The binder covers a patch of a Bacillus TniQ family protein formed by short helical stretches and neighbouring loops, with hydrophobic, polar and charged side chains all present. Structures and binding outcomes here are computed, and none was measured experimentally.

Target: MLPFFPTPYPDELFYSVCARFHESSPNLNISWTMEQLFEKERMAISFHLPRYLNKLHQNLLSDSLLNTDFLIEKSTLLPFYKVFLPRNRVDKIIYHMKSEGTKNGGIRFTAGITGNNIPTLNHLRFCPVCIRDDEEKFGEPYWHRSHQIMGVDICHIHNVKLLESSVREGIRNNLITLHKELKF

Starting 66-residue minibinder: DRRRNRRFFRAYIRLIRASYNGKFTRRTLREFSAIFSPSGDVSEFFIQILELLFRRSRFRRRERSR

The two are predicted to dock like this:
Amino acid sequence: MLPFFPTPYPDELFYSVCARFHESSPNLNISWTMEQLFEKERMAISFHLPRYLNKLHQNLLSDSLLNTDFLIEKSTLLPFYKVFLPRNRVDKIIYHMKSEGTKNGGIRFTAGITGNNIPTLNHLRFCPVCIRDDEEKFGEPYWHRSHQIMGVDICHIHNVKLLESSVREGIRNNLITLHKELKF
Amino acid sequence: DRRRNRRFFRAYIRLIRASYNGKFTRRTLREFSAIFSPSGDVSEFFIQILELLFRRSRFRRRERSR
């Protein structure tokens, strides 16, 4: 049972929420944080379409505000991808995002637009001007989901070019906040 | 279904290319809307992305016009 789990900031990527949780926790090992959140010591959190959301919800003390549907709508890229898909496919993707099991076709389709064939967006991106705005409004910078859309290389708020970080998808037990990335 | 996957691919790639090349216009939006998933579900997040792509296309056209 989690003592606390942060509420996503506006436009915050789910990976970023988990990284903020880890940074504020007493856990010295990311494996312990991953076990707390998902009951899986060795996994990678997908930037776009994360999994195991029902397990996370079961570990929360309460709260309809942080139910799985809220997390999907506010902290993932499903609201972008679902526009291109028929409803039955969207329902399958949602099921796999919530589920714990491994399913071949649905998961591979969910993990990438075409089976993980998105070659240019392996690294999280950020807007340097958003960093200042985030710090002023929320006290810390965070990863925005709107900065992670393939082919969109400018910030929709500031019209500046997005910068690529060193934070890469597919690395198991890797939870790095934007604040921590900026110090390196 | 592979045909639906190809349609999703083509729509997404066309949208990005149109924005990058300064060609995301009202015609592009109308054509894209015709390809929309039968879900018909257009989120506020997607609307924000459309606005970004339109502004980016307008900025690219102004750069070319000197």

The starting design has no reliably predicted binding pose. Each variant is compared with the incumbent, the best design up to that point, and every change is in the binder.

## Variant 1: positions 32 and 43

With Phe32→Met + Ser43→Asp, computed binding goes down. The changes replace an aromatic ring in helix 2 and add negative charge to the following loop. Neither design docks convincingly, so contacts cannot explain the decline.

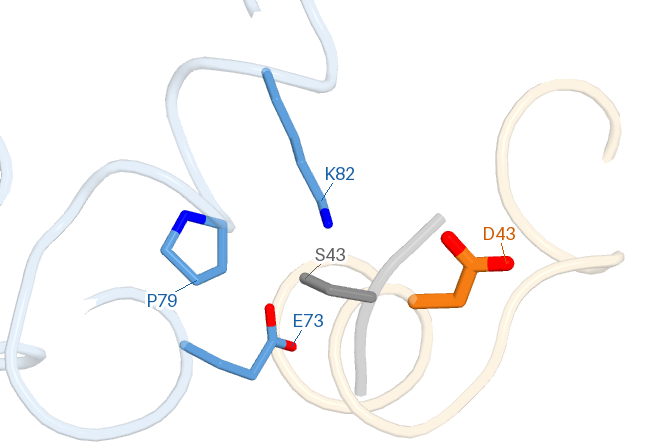
Ser43→Asp near target Glu73, Pro79 and Lys82, with the old side chain gray, the new one orange and target residues blue. In every panel, a dashed line is a polar contact in that particular model; the text follows the consensus of the predictions, so the two can differ.

## Variant 2: position 52

Leu52→Tyr leaves predicted binding essentially unchanged. The pose remains uncertain with the larger, aromatic side chain in helix 3, and the starting design stays.

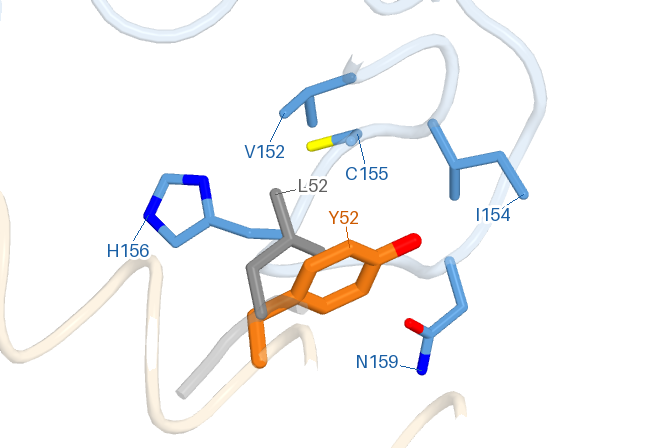
Leu52→Tyr with target Val152, Ile154 and His156.

## Variant 3: positions 12 and 46

Tyr12→Thr + Phe46→Trp is inferior by the score. Helix 1 loses a ring and helix 3 gains a larger one, but there is still no dependable pose from which to infer a cause.

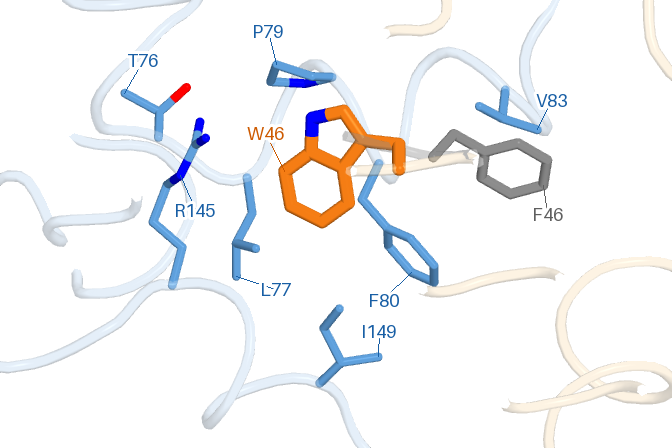
Phe46→Trp with target Pro79, Phe80 and Val83.

## Variant 4: positions 5, 8 and 55

Asn5→Gly + Phe8→Leu + Arg55→Gln is predicted to boost binding, and becomes the incumbent. A defined pose emerges. In helix 1, Gly5 grazes target Phe84, and Leu8 lightly touches target Val83 and Phe84. Gln55, in helix 3, makes no persistent contact. Smaller side chains may let helix 1 settle against this hydrophobic ridge, although no single change can be credited.

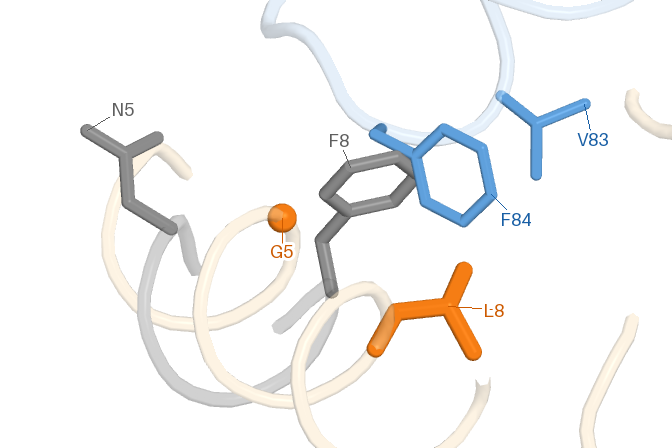
Phe8→Leu + Asn5→Gly beside target Val83 and Phe84, with the old binder superposed.

## Variant 5: positions 49 and 52

Predicted affinity falls sharply with Ile49→Leu + Leu52→Ile. In the incumbent's helix 3, Ile49 rests against target Phe80 and Ile149, and Leu52 against target Val152 and His156. The variant has no reliable pose. Both changes preserve size and hydrophobicity while moving a branch point, suggesting that shape matters on this face.

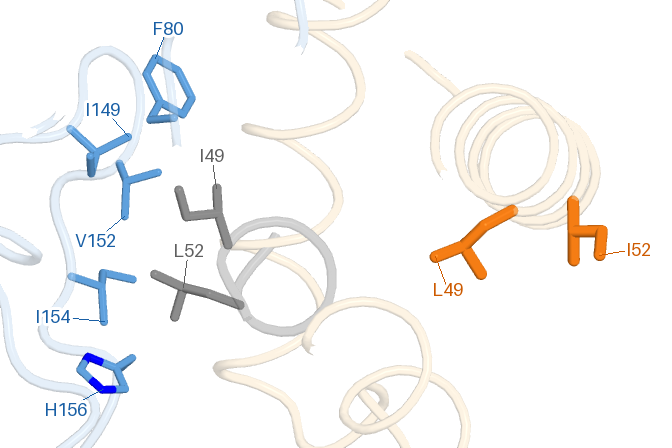
Leu52→Ile + Ile49→Leu, overlaid on the earlier pose, with target Phe80, Ile149, Val152 and His156.

## Variant 6: positions 16 and 41

Ile16→Val + Asp41→Asn improves predicted binding and is carried forward. In helix 1, Val16 keeps the contact with target Gly151 and adds Ile118. In the loop, Asp41 only brushed target Arg87, whereas Asn41 lies against target Lys82 and hydrogen-bonds to the backbone of Lys82 and Leu85. An amide can donate hydrogen bonds that a carboxylate cannot, which may contribute. The gain comes despite binder Arg2 leaving target Pro86 and binder Arg56 losing its backbone bond to target Gly151.

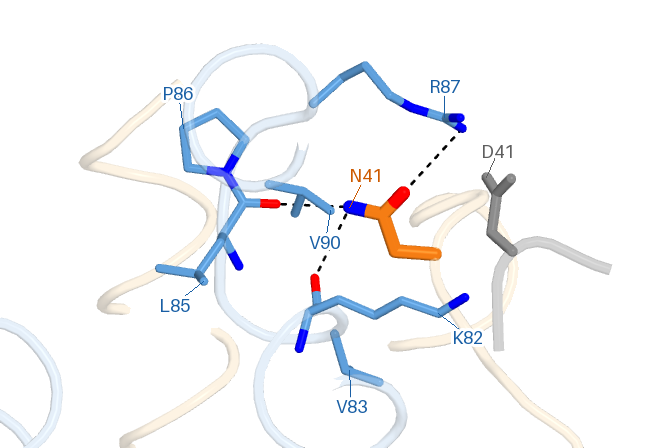
Asp41→Asn with target Lys82, Leu85 and Arg87.

## Variant 7: position 52

With Leu52→Ile alone, computed binding goes up, giving a new incumbent. Ile52 keeps target His156 but loses Val152 in this model, while binder Phe9 and Ile13 lose target Ile113 and Ile118, respectively. These contacts do not explain the gain. The result does point to Ile49→Leu as the likely liability in variant 5, although the background differs.

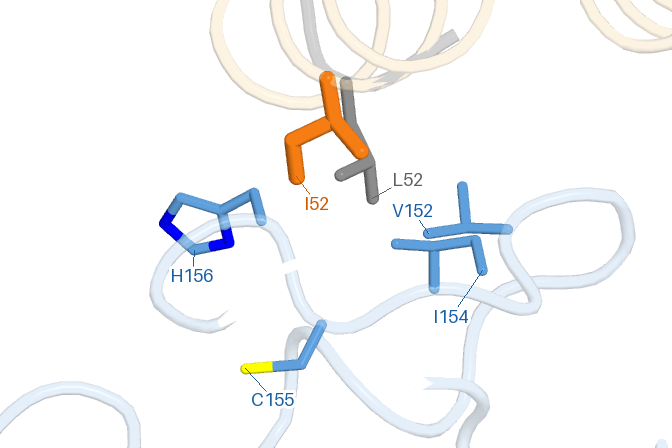
Leu52→Ile with target Val152, Ile154 and His156.

## Variant 8: position 20

Predicted affinity rises with Tyr20→Arg, and the change is kept. Tyr20, in helix 1, hydrogen-bonded to target Asp153 and the Gly151 backbone. Arg20 still lies against Asp153 and now forms a salt bridge, so charge pairing plausibly drives the gain. Binder Glu44 also gains a salt bridge with target Lys74, and binder Leu8 and Ile49 settle against target Phe84 and Phe80, respectively.

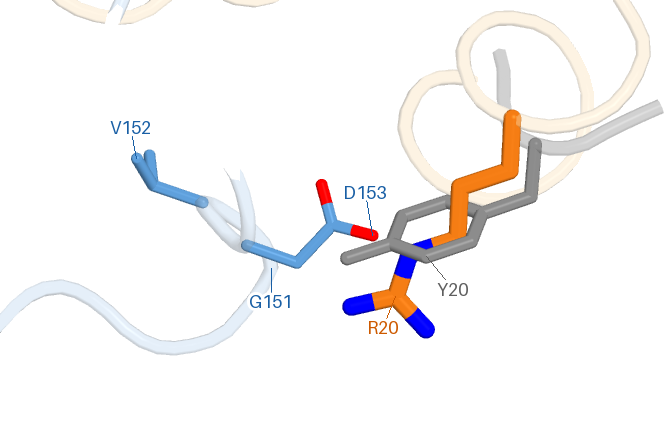
Tyr20→Arg with target Gly151, Val152 and Asp153.

## Variant 9: positions 46 and 59

Phe46→Ala + Phe59→Ile is superior by the score and becomes the incumbent. Both lie in helix 3. Phe46 lay against target Phe80, Val83 and Phe84, whereas Ala46 only skims Pro79 and Val83. Ile59 retains the contact with target Asn159.

Binder Phe36 now reaches target Phe84, and binder Gln55 hydrogen-bonds to the target His156 backbone. Binder Asn41 loses its backbone bonds, and Ser43 its packing against target Pro79. Removing bulk may let the helices seat differently, but the two changes are not separated.

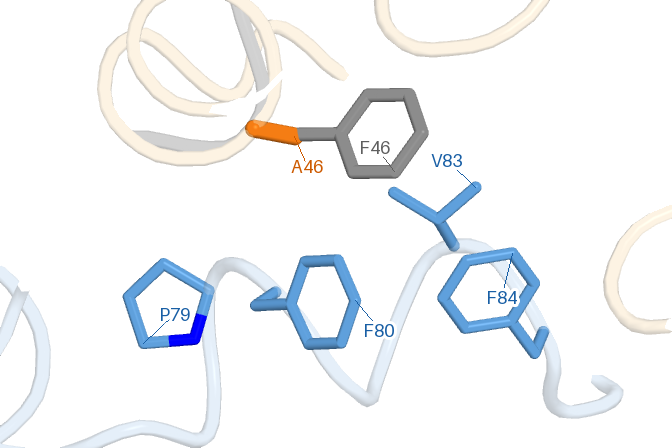
Phe46→Ala with target Pro79, Phe80, Val83 and Phe84.

## Variant 10: positions 9, 13 and 53

Phe9→Ile + Ile13→Thr + Leu53→Lys greatly reduces predicted binding, and the pose becomes uncertain. In helix 1, Phe9 spanned target Phe84, Ile118, Pro119 and Met150, with Ile13 also on Met150. Leu53, in helix 3, grazed target Gly151. Weakening this hydrophobic cluster is a plausible cause, though the new charge could also contribute.

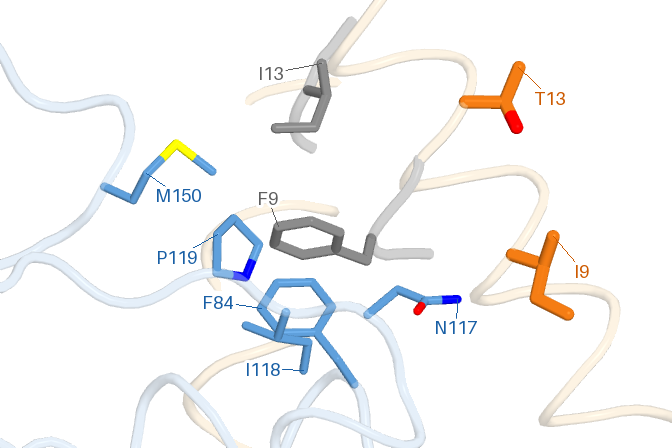
Phe9→Ile + Ile13→Thr, overlaid on the earlier pose, with target Phe84, Ile118, Pro119 and Met150.

## Variant 11: positions 3 and 48

Computed binding goes down steeply with Arg3→Ala + Gln48→Leu. Position 3, in helix 1, has no lasting contact in either form. In helix 3, Gln48 lightly touched target Asp11, Ser146 and His156, while Leu48 presses on His156 alone. Binder Ile52 gains target Ile154, and binder Arg20 loses packing against target Asp153.

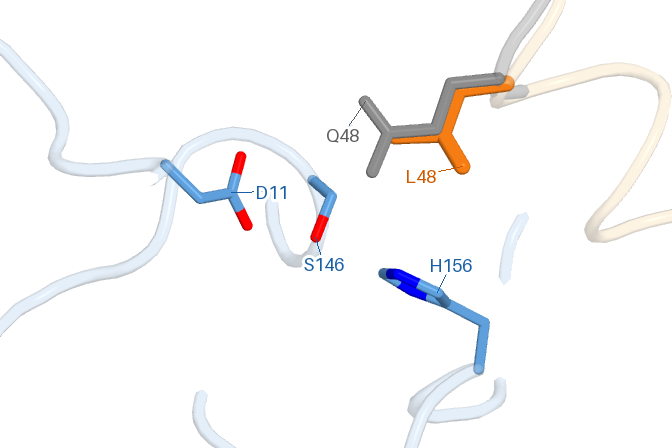
Gln48→Leu with target Asp11, Ser146 and His156.

## Variant 12: position 40

Gly40→Glu is predicted to diminish binding markedly. Neither loop residue holds a target contact, yet the pose moves. Binder Phe9 loses target Phe84 and Met150, and binder Ile13 loses Met150, while binder Leu15 and Phe32 move onto Phe84. Glycine may allow a loop conformation that positions the helices.

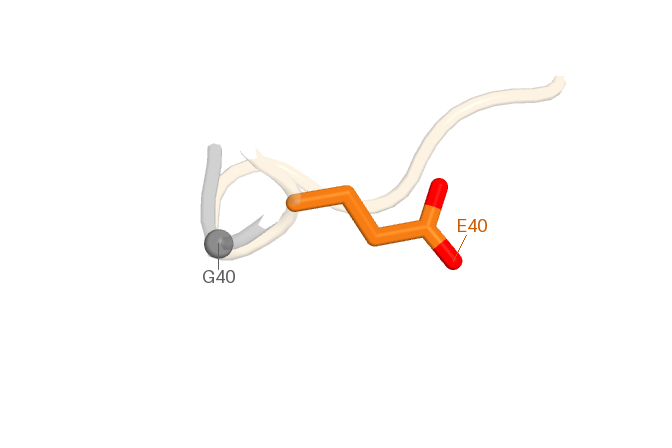
Gly40→Glu, with no target residue near enough to be drawn.

## Variant 13: positions 2 and 43

Predicted affinity falls with Arg2→Thr + Ser43→Thr. Thr2 removes a like-charge approach between helix 1 and target Arg89. In the loop, Thr43 keeps serine's hydrogen bond to the target Pro79 backbone and adds packing against Pro79 and Lys82. Both look harmless or helpful, so the contacts leave the decline unexplained.

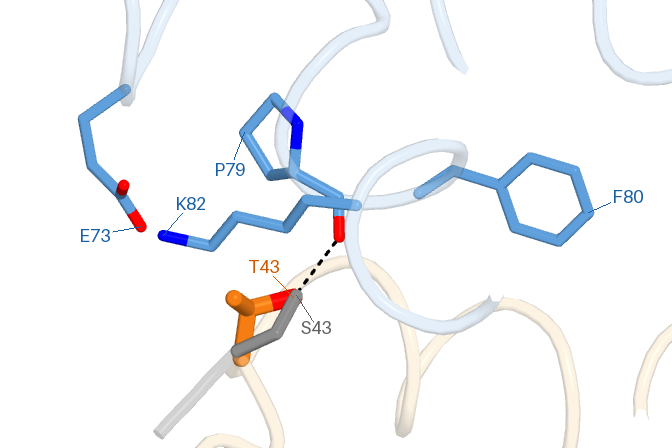
Ser43→Thr with target Pro79 and Lys82.

## Variant 14: position 48

Gln48→Leu alone is far inferior by the score, enough to account for variant 11. Leu48 again lies against target His156, and binder Ile52 again gains target Ile154. The extra packing does not compensate, perhaps because the polar surroundings of target Asp11 and Ser146 suit an amide better than a hydrocarbon.

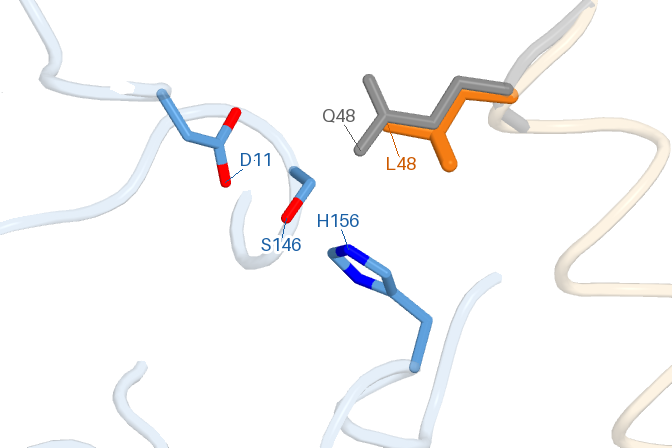
Gln48→Leu on its own, with target Asp11, Ser146 and His156.

## Variant 15: position 8

The reversion Leu8→Phe sharply reduces predicted binding. Leu8 rested on target Phe84, whereas Phe8 meets Leu85 in a displaced pose. Binder Phe9 loses target Met150, and binder Arg20 loses its Gly151 backbone bond and Asp153 packing. The ring probably fits poorly where leucine sat, consistent with variant 4.

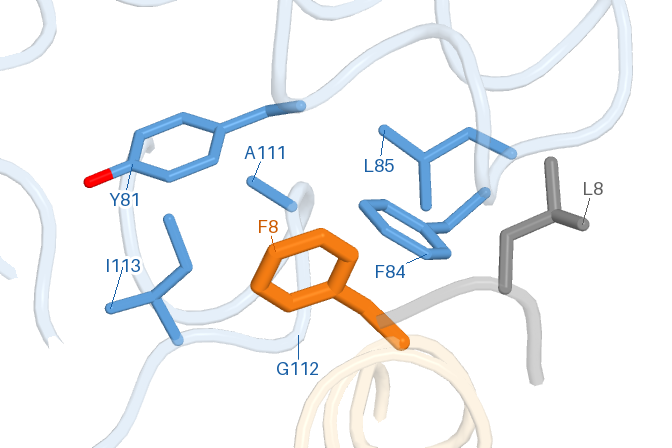
Leu8→Phe with target Phe84, Leu85 and Ile113, the old binder superposed.

## Variant 16: positions 16, 42 and 56

With Val16→Tyr + Val42→Trp + Arg56→Asn, computed binding goes down heavily. Tyr16 adds target Met150 to its Gly151 contact, and Trp42, in the loop, remains peripheral near target Lys82. In helix 3, Asn56 trades arginine's salt bridge with target Asp153 for backbone hydrogen bonds to Asp153 and Ile154. The binder shifts, and its Phe9 and Ile13 leave Met150. Crowding and the lost charge pair are both plausible causes.

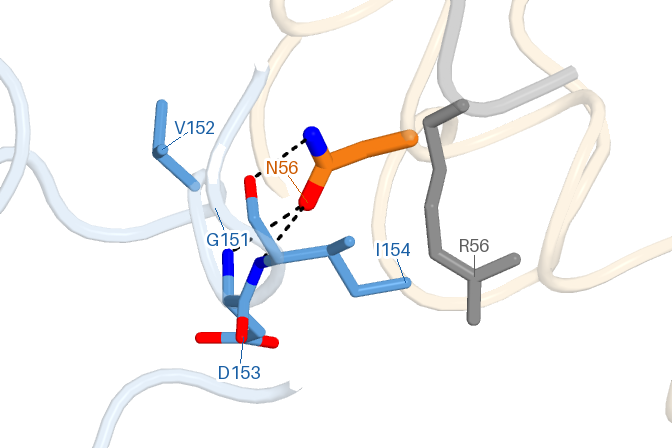
Arg56→Asn with target Gly151, Asp153 and Ile154.

## Variant 17: positions 6, 13 and 20

Arg6→His + Ile13→Leu + Arg20→Leu, all in helix 1, is predicted to diminish binding strongly. Position 6 swaps a glancing contact with target Asn116 for one with Gly112. Leu13 loses target Met150, and Leu20 loses the Asp153 salt bridge and the Gly151 backbone bond that Arg20 makes in the incumbent. The pose also moves. Losing the charge pair probably contributes, in line with variant 8.

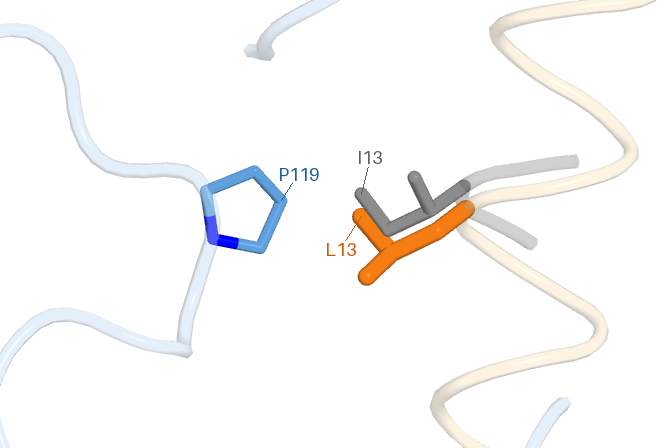
Ile13→Leu near target Pro119, with the old binder superposed.

## Variant 18: position 8

Predicted affinity falls with Leu8→Met, though less than with phenylalanine. Both leucine and methionine contact target Phe84, so the contacts alone give no reason. Compact, branched leucine may simply fit better than a flexible chain.

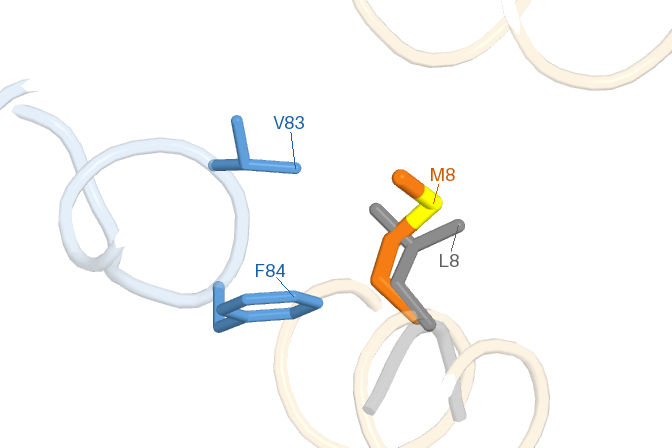
Leu8→Met with target Val83 and Phe84.

## The best design

Variant 9 is the overall best, with a confidently modelled interface and predicted binding far above the starting design's. It carries Asn5→Gly + Phe8→Leu + Ile16→Val + Tyr20→Arg + Asp41→Asn + Phe46→Ala + Leu52→Ile + Arg55→Gln + Phe59→Ile.

Final sequence: DRRRGRRLFRAYIRLVRASRNGKFTRRTLREFSAIFSPSGNVSEFAIQILEILFQRSRIRRRERSR

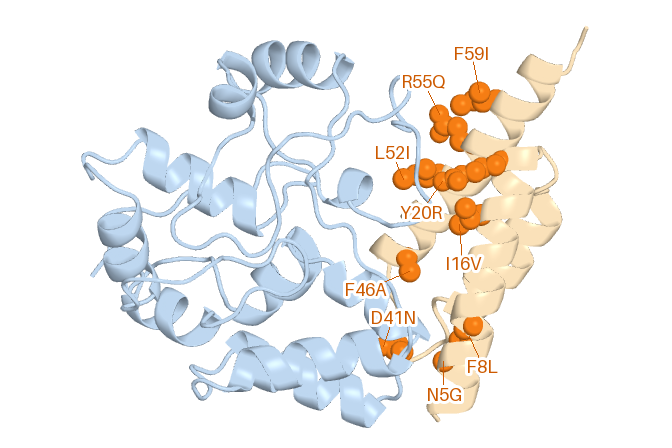
The final complex, with the target pale blue, the binder pale orange and side chains differing from the start as orange spheres.

## What the predictions favor

The predictions favor a closely fitted hydrophobic centre. Binder Leu8, Phe9, Tyr12, Ile13 and Phe36 cover the region around target Phe84 and Met150. Binder Phe45 and Ile49 cover target Phe80 and Ile149, and Ile52 meets target Val152 and His156. Single changes support leucine at 8 and isoleucine at 52. The smaller Val16 and Ala46 are supported only in combinations.

Around this centre, the models favor complementary polar groups. Binder Arg20 and Arg56 pair with target Asp153, and binder Glu44 with target Lys74. Binder Ser43 hydrogen-bonds to the target Pro79 backbone, and binder Gln55 to the target His156 backbone and Asn159.

The clearest changes to avoid are phenylalanine or methionine at 8, glutamate in place of Gly40, and leucine in place of Gln48. Combined changes also caution against leucine at 49, bulk at 16, weakening the pair at 9 and 13, and removing either arginine facing target Asp153.